Target, the NIF system FeS cluster assembly NifU C-terminal domain-containing protein from Gemella: MNKEYYETVDKIKFELEKIRPKLIKDGGNIEFINFKNGILKIRFLGECAHCELSHITLKYAIEKTIVEKIPEVNKVIEVKMSVV

Starting antibody Fv: VH: EVQLLESGGGLVQPGGSLRLSCAASGFTFSSYSMSWVRQAPGKGLEWVSSISSSGGTTYYADSVKGRFTISRDNSKNTLYLQMNSLRAEDTAVYYCARESRFLFDFDYYLDVWGQGTTVTVSS VL: QAVLTQPASLSASPGASASLTCTLRSGIDVGRYDIYWYQQKPGSPPQYLLRYYSDSLKQQGSGVPSRFSGSKDASANAGILLISGLQSEDEADYYCMIEDGTKFVFGGGTKLTVL

Predicted complex (target, then binder):
């Protein structure tokens, strides 16, 4: 893994940590999954009455924020909980 | 039309207590997080505490943690700050402020401020 | 080790420009933060002016004249509030702010005098 990759992941994690308390205020949470080929994968956590609608709105808002602040990220994808 | 009006300030001795109130009008109070920010005489602004729109989550500056309690009553459109174990360094004008954010933005800022209420902690 | 440092005072002539700096503590990169600016006139509460992250991600407060603008100086690790075409009504205290997780952190403020 090269220096540019680690610097980009560091920027991503920094932005996610800034976002996390704001999601907690709204009853949610967020987890970094991975970053590869310009694609950031995240997972939403938390239980609320509006989680499904919140996930769609949150993913769009996070993608807008991340792509505008970290040009190396082209797209954000939500990874849903695995059902075993 | 959006207004915030603080009350409950006054003169108190060190170790004493005060309860500040902030009456909100002109907006849906229960939809907004709220903050208290203070300003000591001749000094700058210092964030004190924040509370979520439901009242379920609270945050405190290290300088007041354990001594101050933020709360709200959404049925009365009122924000509170209970201040205990007051110290001379708590002397300040205390502002009530509304937290806002832009659509699809996670950053909060303080868009509406009250006129402040003065707390003086002196022997 | 203040998180945000502002010069205590600055003077400038009517019609000139003032450049107010907000320097972040070493180890905190200005490029990673939105810088929020507030104006406070004597006897009044603060009022929101604008935020600046980058030229493509910035926002002006409602009713704030376009002669107020934000920028950053990466080499100085600082946010900048530029006020052009200074008017006497611009005489005020100016505070920068960042949101750092769950808290707001203010600079010490700059008193701008218009002479």

The site lay on two helical stretches of the target, Asp10 to Lys25 and Thr57 to Lys69, which mix lysines with acidic and hydrophobic residues. Residues were numbered sequentially along each chain, without an antibody numbering scheme. All structures and binding outcomes were computed rather than measured. Each mutant was built on and compared with the reference, the best design up to that point.

## Mutant 1

The mutations were heavy-chain Ser52 to Gln and Phe104 to Gln, and light-chain Asp34 to Tyr. The starting design had no reliable placement on the target, so the original contacts were unknown. The combination was of interest because it impaired predicted binding, and it was dropped. Its placement was also uncertain, leaving the loss unexplained.

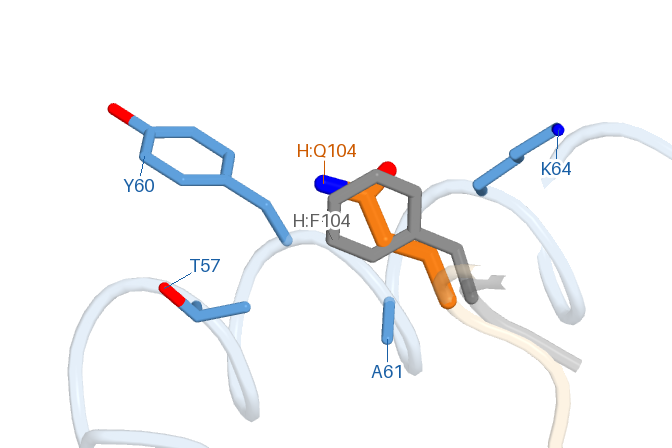
Heavy-chain Phe104 to Gln, with the old side chain gray, the new one orange, and target Thr57, Tyr60, Ala61 and Lys64 blue. Dashes in these pictures mark polar contacts in a single prediction; the description keeps to bonds found in a majority of the models.

## Mutant 2

Light-chain Tyr53 to Lys altered a CDR-L2 residue whose contacts were likewise unknown. It appeared beneficial to predicted binding, and this mutant became the reference. The antibody could now be placed, but the new lysine made no consistent target contact that would explain the gain.

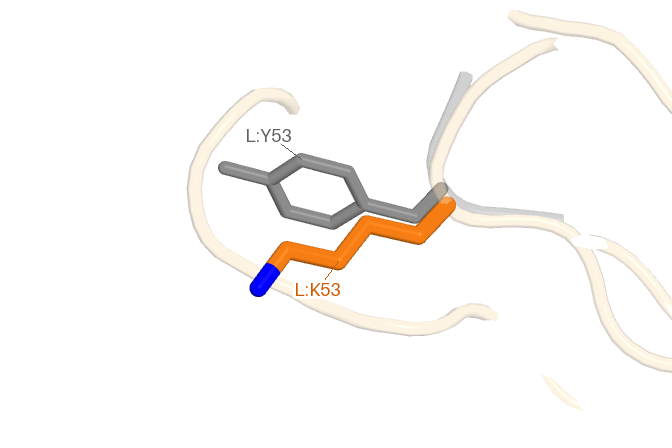
Light-chain Tyr53 to Lys, with the old binder overlaid on the new pose and no target residue near enough to draw.

## Mutant 3

Heavy-chain Tyr108 to Glu replaced a CDR-H3 ring that lay against target Lys22, Lys25 and Asp26 and hydrogen-bonded to Asp26 and the Lys22 backbone. It rendered the binder less potent in the prediction and was dropped. The pose became uncertain, suggesting that this arrangement depended on contacts that glutamate alone could not replace.

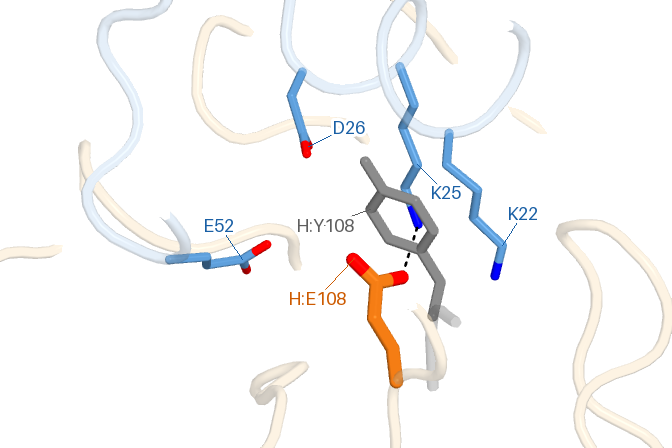
Heavy-chain Tyr108 to Glu beside target Lys22, Lys25 and Asp26.

## Mutant 4

Heavy-chain Phe104 to Tyr added a hydroxyl to a CDR-H3 ring resting on target Thr57 and Tyr60. It was notable for leaving predicted binding about the same, and the reference stood. Tyrosine kept only the Thr57 contact, so target Tyr60 may have contributed little.

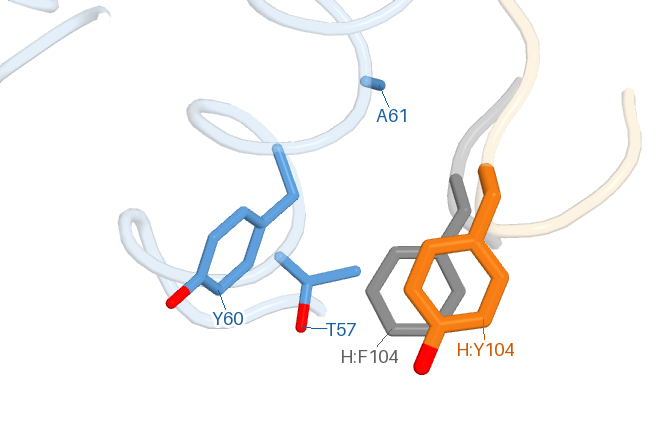
Heavy-chain Phe104 to Tyr beside target Thr57, Tyr60 and Ala61.

## Mutant 5

Heavy-chain Thr57 to Leu and Asp107 to Glu were combined with light-chain Phe104 to Gln. The aspartate had formed a salt bridge with target Lys22, while the threonine and phenylalanine grazed target Ile24 and Lys25, respectively. The set appeared strongly detrimental to predicted binding and was dropped. No reliable pose remained. The longer glutamate may have misaligned the salt bridge, but its effect was not isolated.

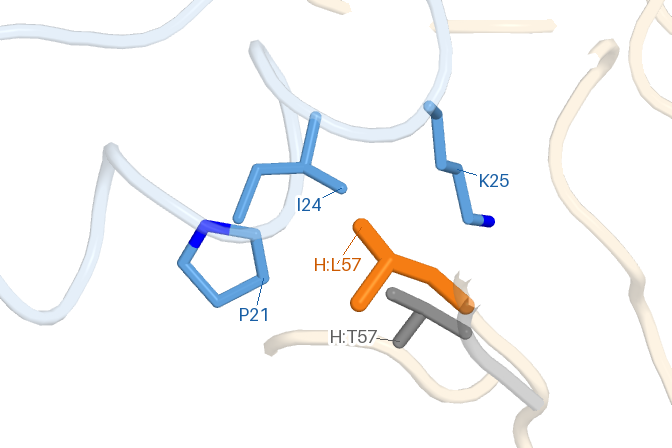
Heavy-chain Thr57 to Leu, overlaid on the earlier pose, beside target Pro21, Ile24 and Lys25.

## Mutant 6

The mutations were heavy-chain Ser53 to Lys and Tyr108 to Leu, and light-chain Glu99 to Asp. The serine had hydrogen-bonded to the target Lys25 backbone, the tyrosine had contacted target Lys22, Lys25 and Asp26, and the glutamate had paired with both lysines. The set rendered the binder neither more nor less potent in the prediction and was not kept.

Leucine retained only target Lys25, and aspartate only target Lys22. However, the new lysine engaged target Asp26, and heavy-chain Arg101 bonded to the target Lys22 backbone. Gains and losses plausibly cancelled.

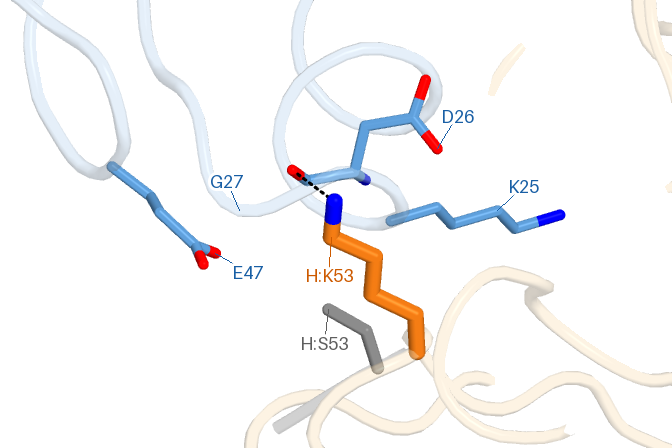
Heavy-chain Ser53 to Lys beside target Lys25, Asp26, Gly27 and Glu47.

## Mutant 7

Heavy-chain Phe106 to Trp enlarged a CDR-H3 ring nestled among target Ile19, Lys22, Leu23, Leu58, Ala61 and Ile62. It merited attention because it impaired predicted binding, and it was dropped. The pose became uncertain, perhaps because the indole was too bulky for this largely hydrophobic pocket.

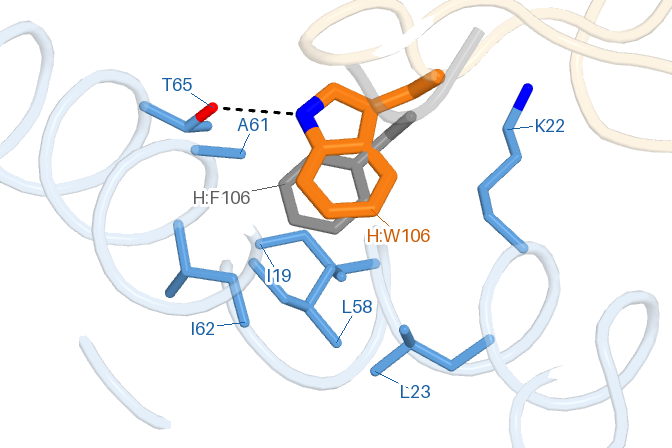
Heavy-chain Phe106 to Trp among target Ile19, Lys22, Leu23, Leu58, Ala61 and Ile62.

## Mutant 8

Heavy-chain Asp107 to Met and Tyr108 to Ser accompanied light-chain Arg32 to Lys. Both heavy-chain residues had held target Lys22, and the arginine had sat near the like charge of target Lys69. The set appeared highly detrimental to predicted binding and was dropped. The antibody could no longer be placed reliably, possibly because it lost a salt bridge and the adjacent aromatic packing together.

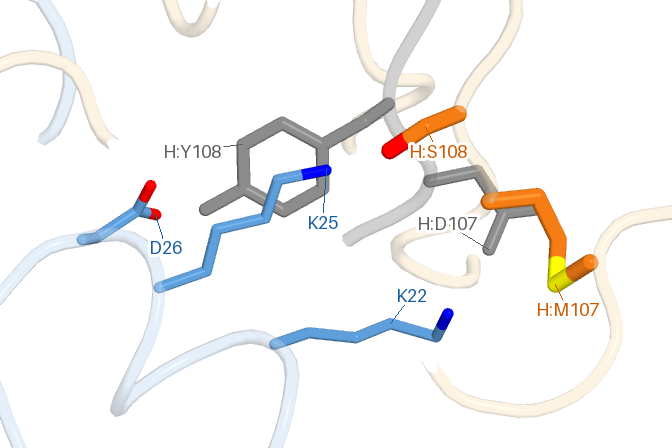
Heavy-chain Tyr108 to Ser and Asp107 to Met beside target Lys22, Lys25 and Asp26.

## Mutant 9

Heavy-chain Tyr108 to Glu recurred, now with light-chain Lys53 to Tyr, a reversion, and Leu57 to Ser. The old tyrosine had contacted target Lys22, Lys25 and Asp26, the lysine had no stable partner, and the leucine brushed target Lys64. The set rendered the binder more potent in the prediction, and all three mutations were carried forward.

The pose shifted. Heavy-chain Glu108 lay against target Lys22 and formed a salt bridge with target Lys25. Light-chain Tyr53 hydrogen-bonded to target Glu15 and touched target Lys69, while light-chain Ser57 met target Glu68. Light-chain Arg32 gained target Asp10 and Phe14, although some CDR-H1 and CDR-H2 contacts disappeared. Because the glutamate alone had been unfavorable, its value probably depended on the light-chain mutations and the new pose.

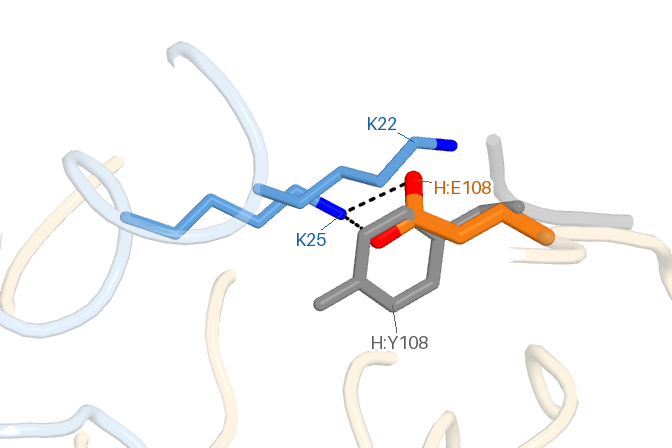
Heavy-chain Tyr108 to Glu beside target Lys22 and Lys25, with the old binder overlaid on the new pose.

## Mutant 10

Light-chain Ser56 to Tyr replaced a CDR-L2 residue hydrogen-bonded to the target Glu68 backbone. It was worth noting because predicted binding hardly moved, and the reference stood. Tyrosine only grazed that glutamate, but light-chain Ser57 gained a hydrogen bond to it, which may have compensated.

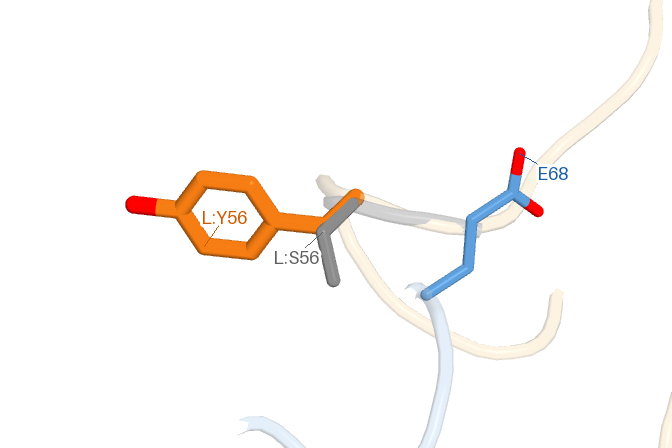
Light-chain Ser56 to Tyr beside target Glu68.

## Mutant 11

Heavy-chain Ser52 to Lys was combined with light-chain Tyr53 to Glu and Ser56 to Asn. The heavy-chain serine had touched target Lys25, and the light-chain pair had engaged target Glu15, Glu68 and Lys69. The set appeared severely detrimental to predicted binding and was dropped. No dependable pose emerged. Charge repulsion was a possible cause, with lysine introduced near target Lys25 and glutamate near target Glu15.

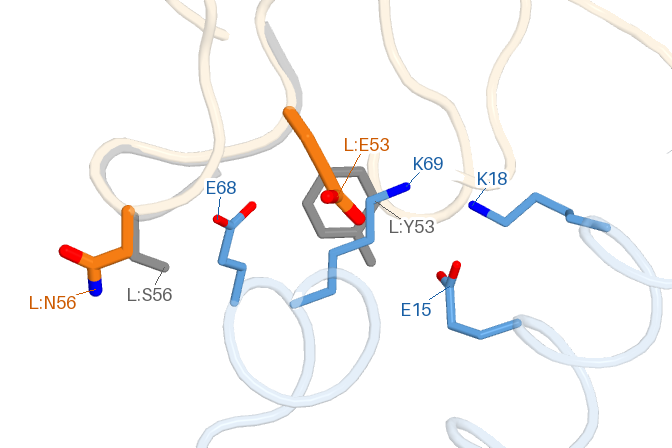
Light-chain Tyr53 to Glu and Ser56 to Asn, overlaid on the earlier pose, beside target Glu15, Lys18, Glu68 and Lys69.

## Mutant 12

Heavy-chain Tyr59 to Asp removed a CDR-H2 ring that leaned on target Lys25. It rendered the binder more potent in the prediction and entered the reference. Aspartate made no persistent contact to explain this, although longer-range attraction to the target's lysines may have helped.

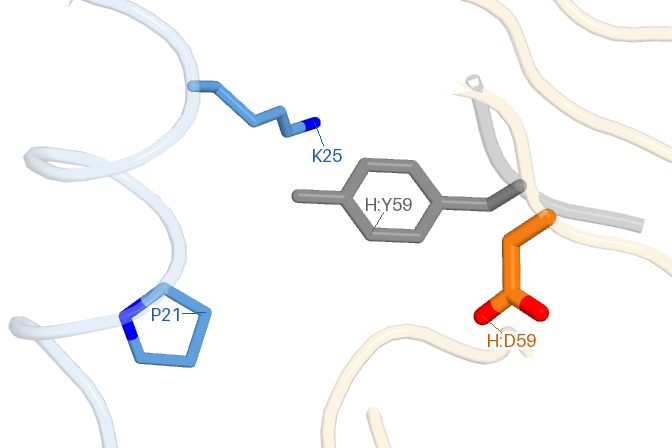
Heavy-chain Tyr59 to Asp near target Pro21 and Lys25.

## Mutant 13

Light-chain Ser56 to Tyr was repeated on the new reference, where the serine still bonded to the target Glu68 backbone. It was informative in again leaving predicted binding about level, and it was not kept. Only a glancing contact remained, suggesting that the hydrogen bond was dispensable.

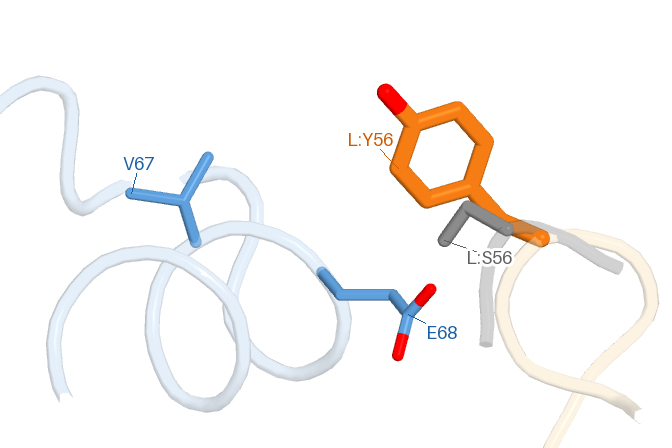
Light-chain Ser56 to Tyr beside target Val67 and Glu68.

## Mutant 14

Heavy-chain Leu103 to Pro changed a CDR-H3 residue in contact with target Leu53. It appeared detrimental to predicted binding and was dropped. That contact vanished, and heavy-chain Glu108 lost its packing against target Lys22, although the loop gained contacts with target Thr57 and Lys69. Proline's constrained backbone may have distorted the loop.

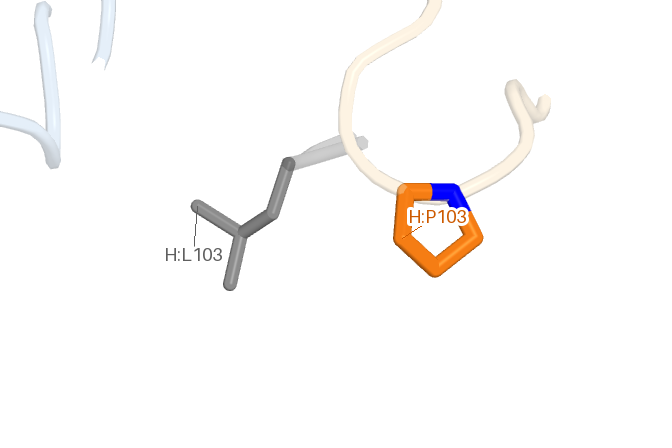
Heavy-chain Leu103 to Pro, with the old binder overlaid on the new pose and no target residue near enough to draw.

## Mutant 15

Heavy-chain Glu99 to Tyr and Phe102 to Leu, both in CDR-H3, joined light-chain Ser56 to Tyr. The glutamate had formed a salt bridge with target Lys25, the phenylalanine had no lasting contact, and the serine had bonded to the target Glu68 backbone. The set rendered the binder more potent in the prediction and was kept.

The new tyrosines only skimmed those same partners, and the leucine found none. Elsewhere, heavy-chain Ser33 gained a hydrogen bond to target Lys25 and heavy-chain Phe104 met target Thr57, while light-chain Tyr53 lost its bond to target Glu15. The benefit may have been indirect and could not be assigned to one mutation.

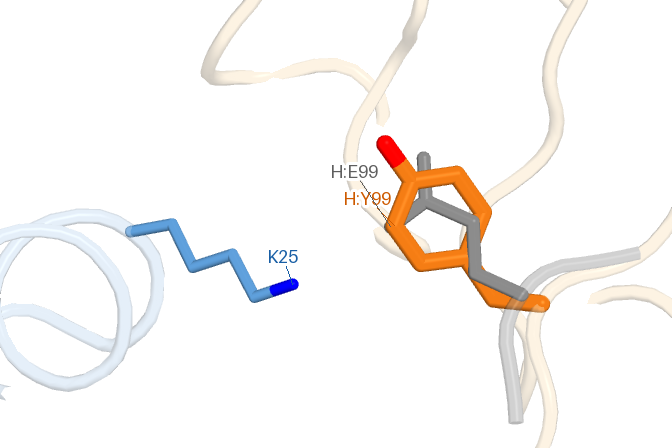
Heavy-chain Glu99 to Tyr beside target Lys25.

## Final design

Mutant 15 was the best design overall: VH: EVQLLESGGGLVQPGGSLRLSCAASGFTFSSYSMSWVRQAPGKGLEWVSSISSSGGTTDYADSVKGRFTISRDNSKNTLYLQMNSLRAEDTAVYYCARYSRLLFDFDEYLDVWGQGTTVTVSS VL: QAVLTQPASLSASPGASASLTCTLRSGIDVGRYDIYWYQQKPGSPPQYLLRYYSDYSKQQGSGVPSRFSGSKDASANAGILLISGLQSEDEADYYCMIEDGTKFVFGGGTKLTVL

It carried heavy-chain Tyr59 to Asp, Glu99 to Tyr, Phe102 to Leu and Tyr108 to Glu, with light-chain Ser56 to Tyr and Leu57 to Ser. Its predicted binding was far better than the starting design's, and its interface was modelled with moderate confidence.

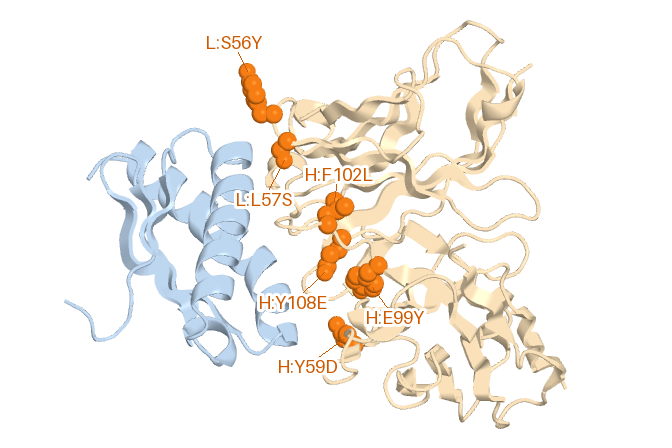
The final complex, with the target pale blue, the binder pale orange and side chains that differ from the start as orange spheres.

## What the predictions favored

The predictions favored a hydrophobic anchor ringed by complementary charges. Heavy-chain Phe106 sat among target Ile19, Leu23, Ala61 and Ile62, while Phe or Tyr at heavy-chain position 104 could cover target Thr57. Acidic side chains met the target's lysines: heavy-chain Asp105 and Glu108 paired with Lys64 and Lys25, and light-chain Asp34 and Glu99 with Lys69 and Lys22. Of these, heavy-chain Glu108 was favored only alongside the CDR-L2 mutations. Light-chain Arg32 paired with target Asp10 and, with light-chain Tyr33, covered target Phe14. Small polar residues, heavy-chain Ser33 and light-chain Ser57, hydrogen-bonded to target Lys25 and Glu68.

The predictions disfavored tryptophan at heavy-chain position 106 and proline at 103. Less certainly, because the mutations came in groups, they argued against replacing heavy-chain Asp107 or placing like charges beside target Lys25 and Glu15.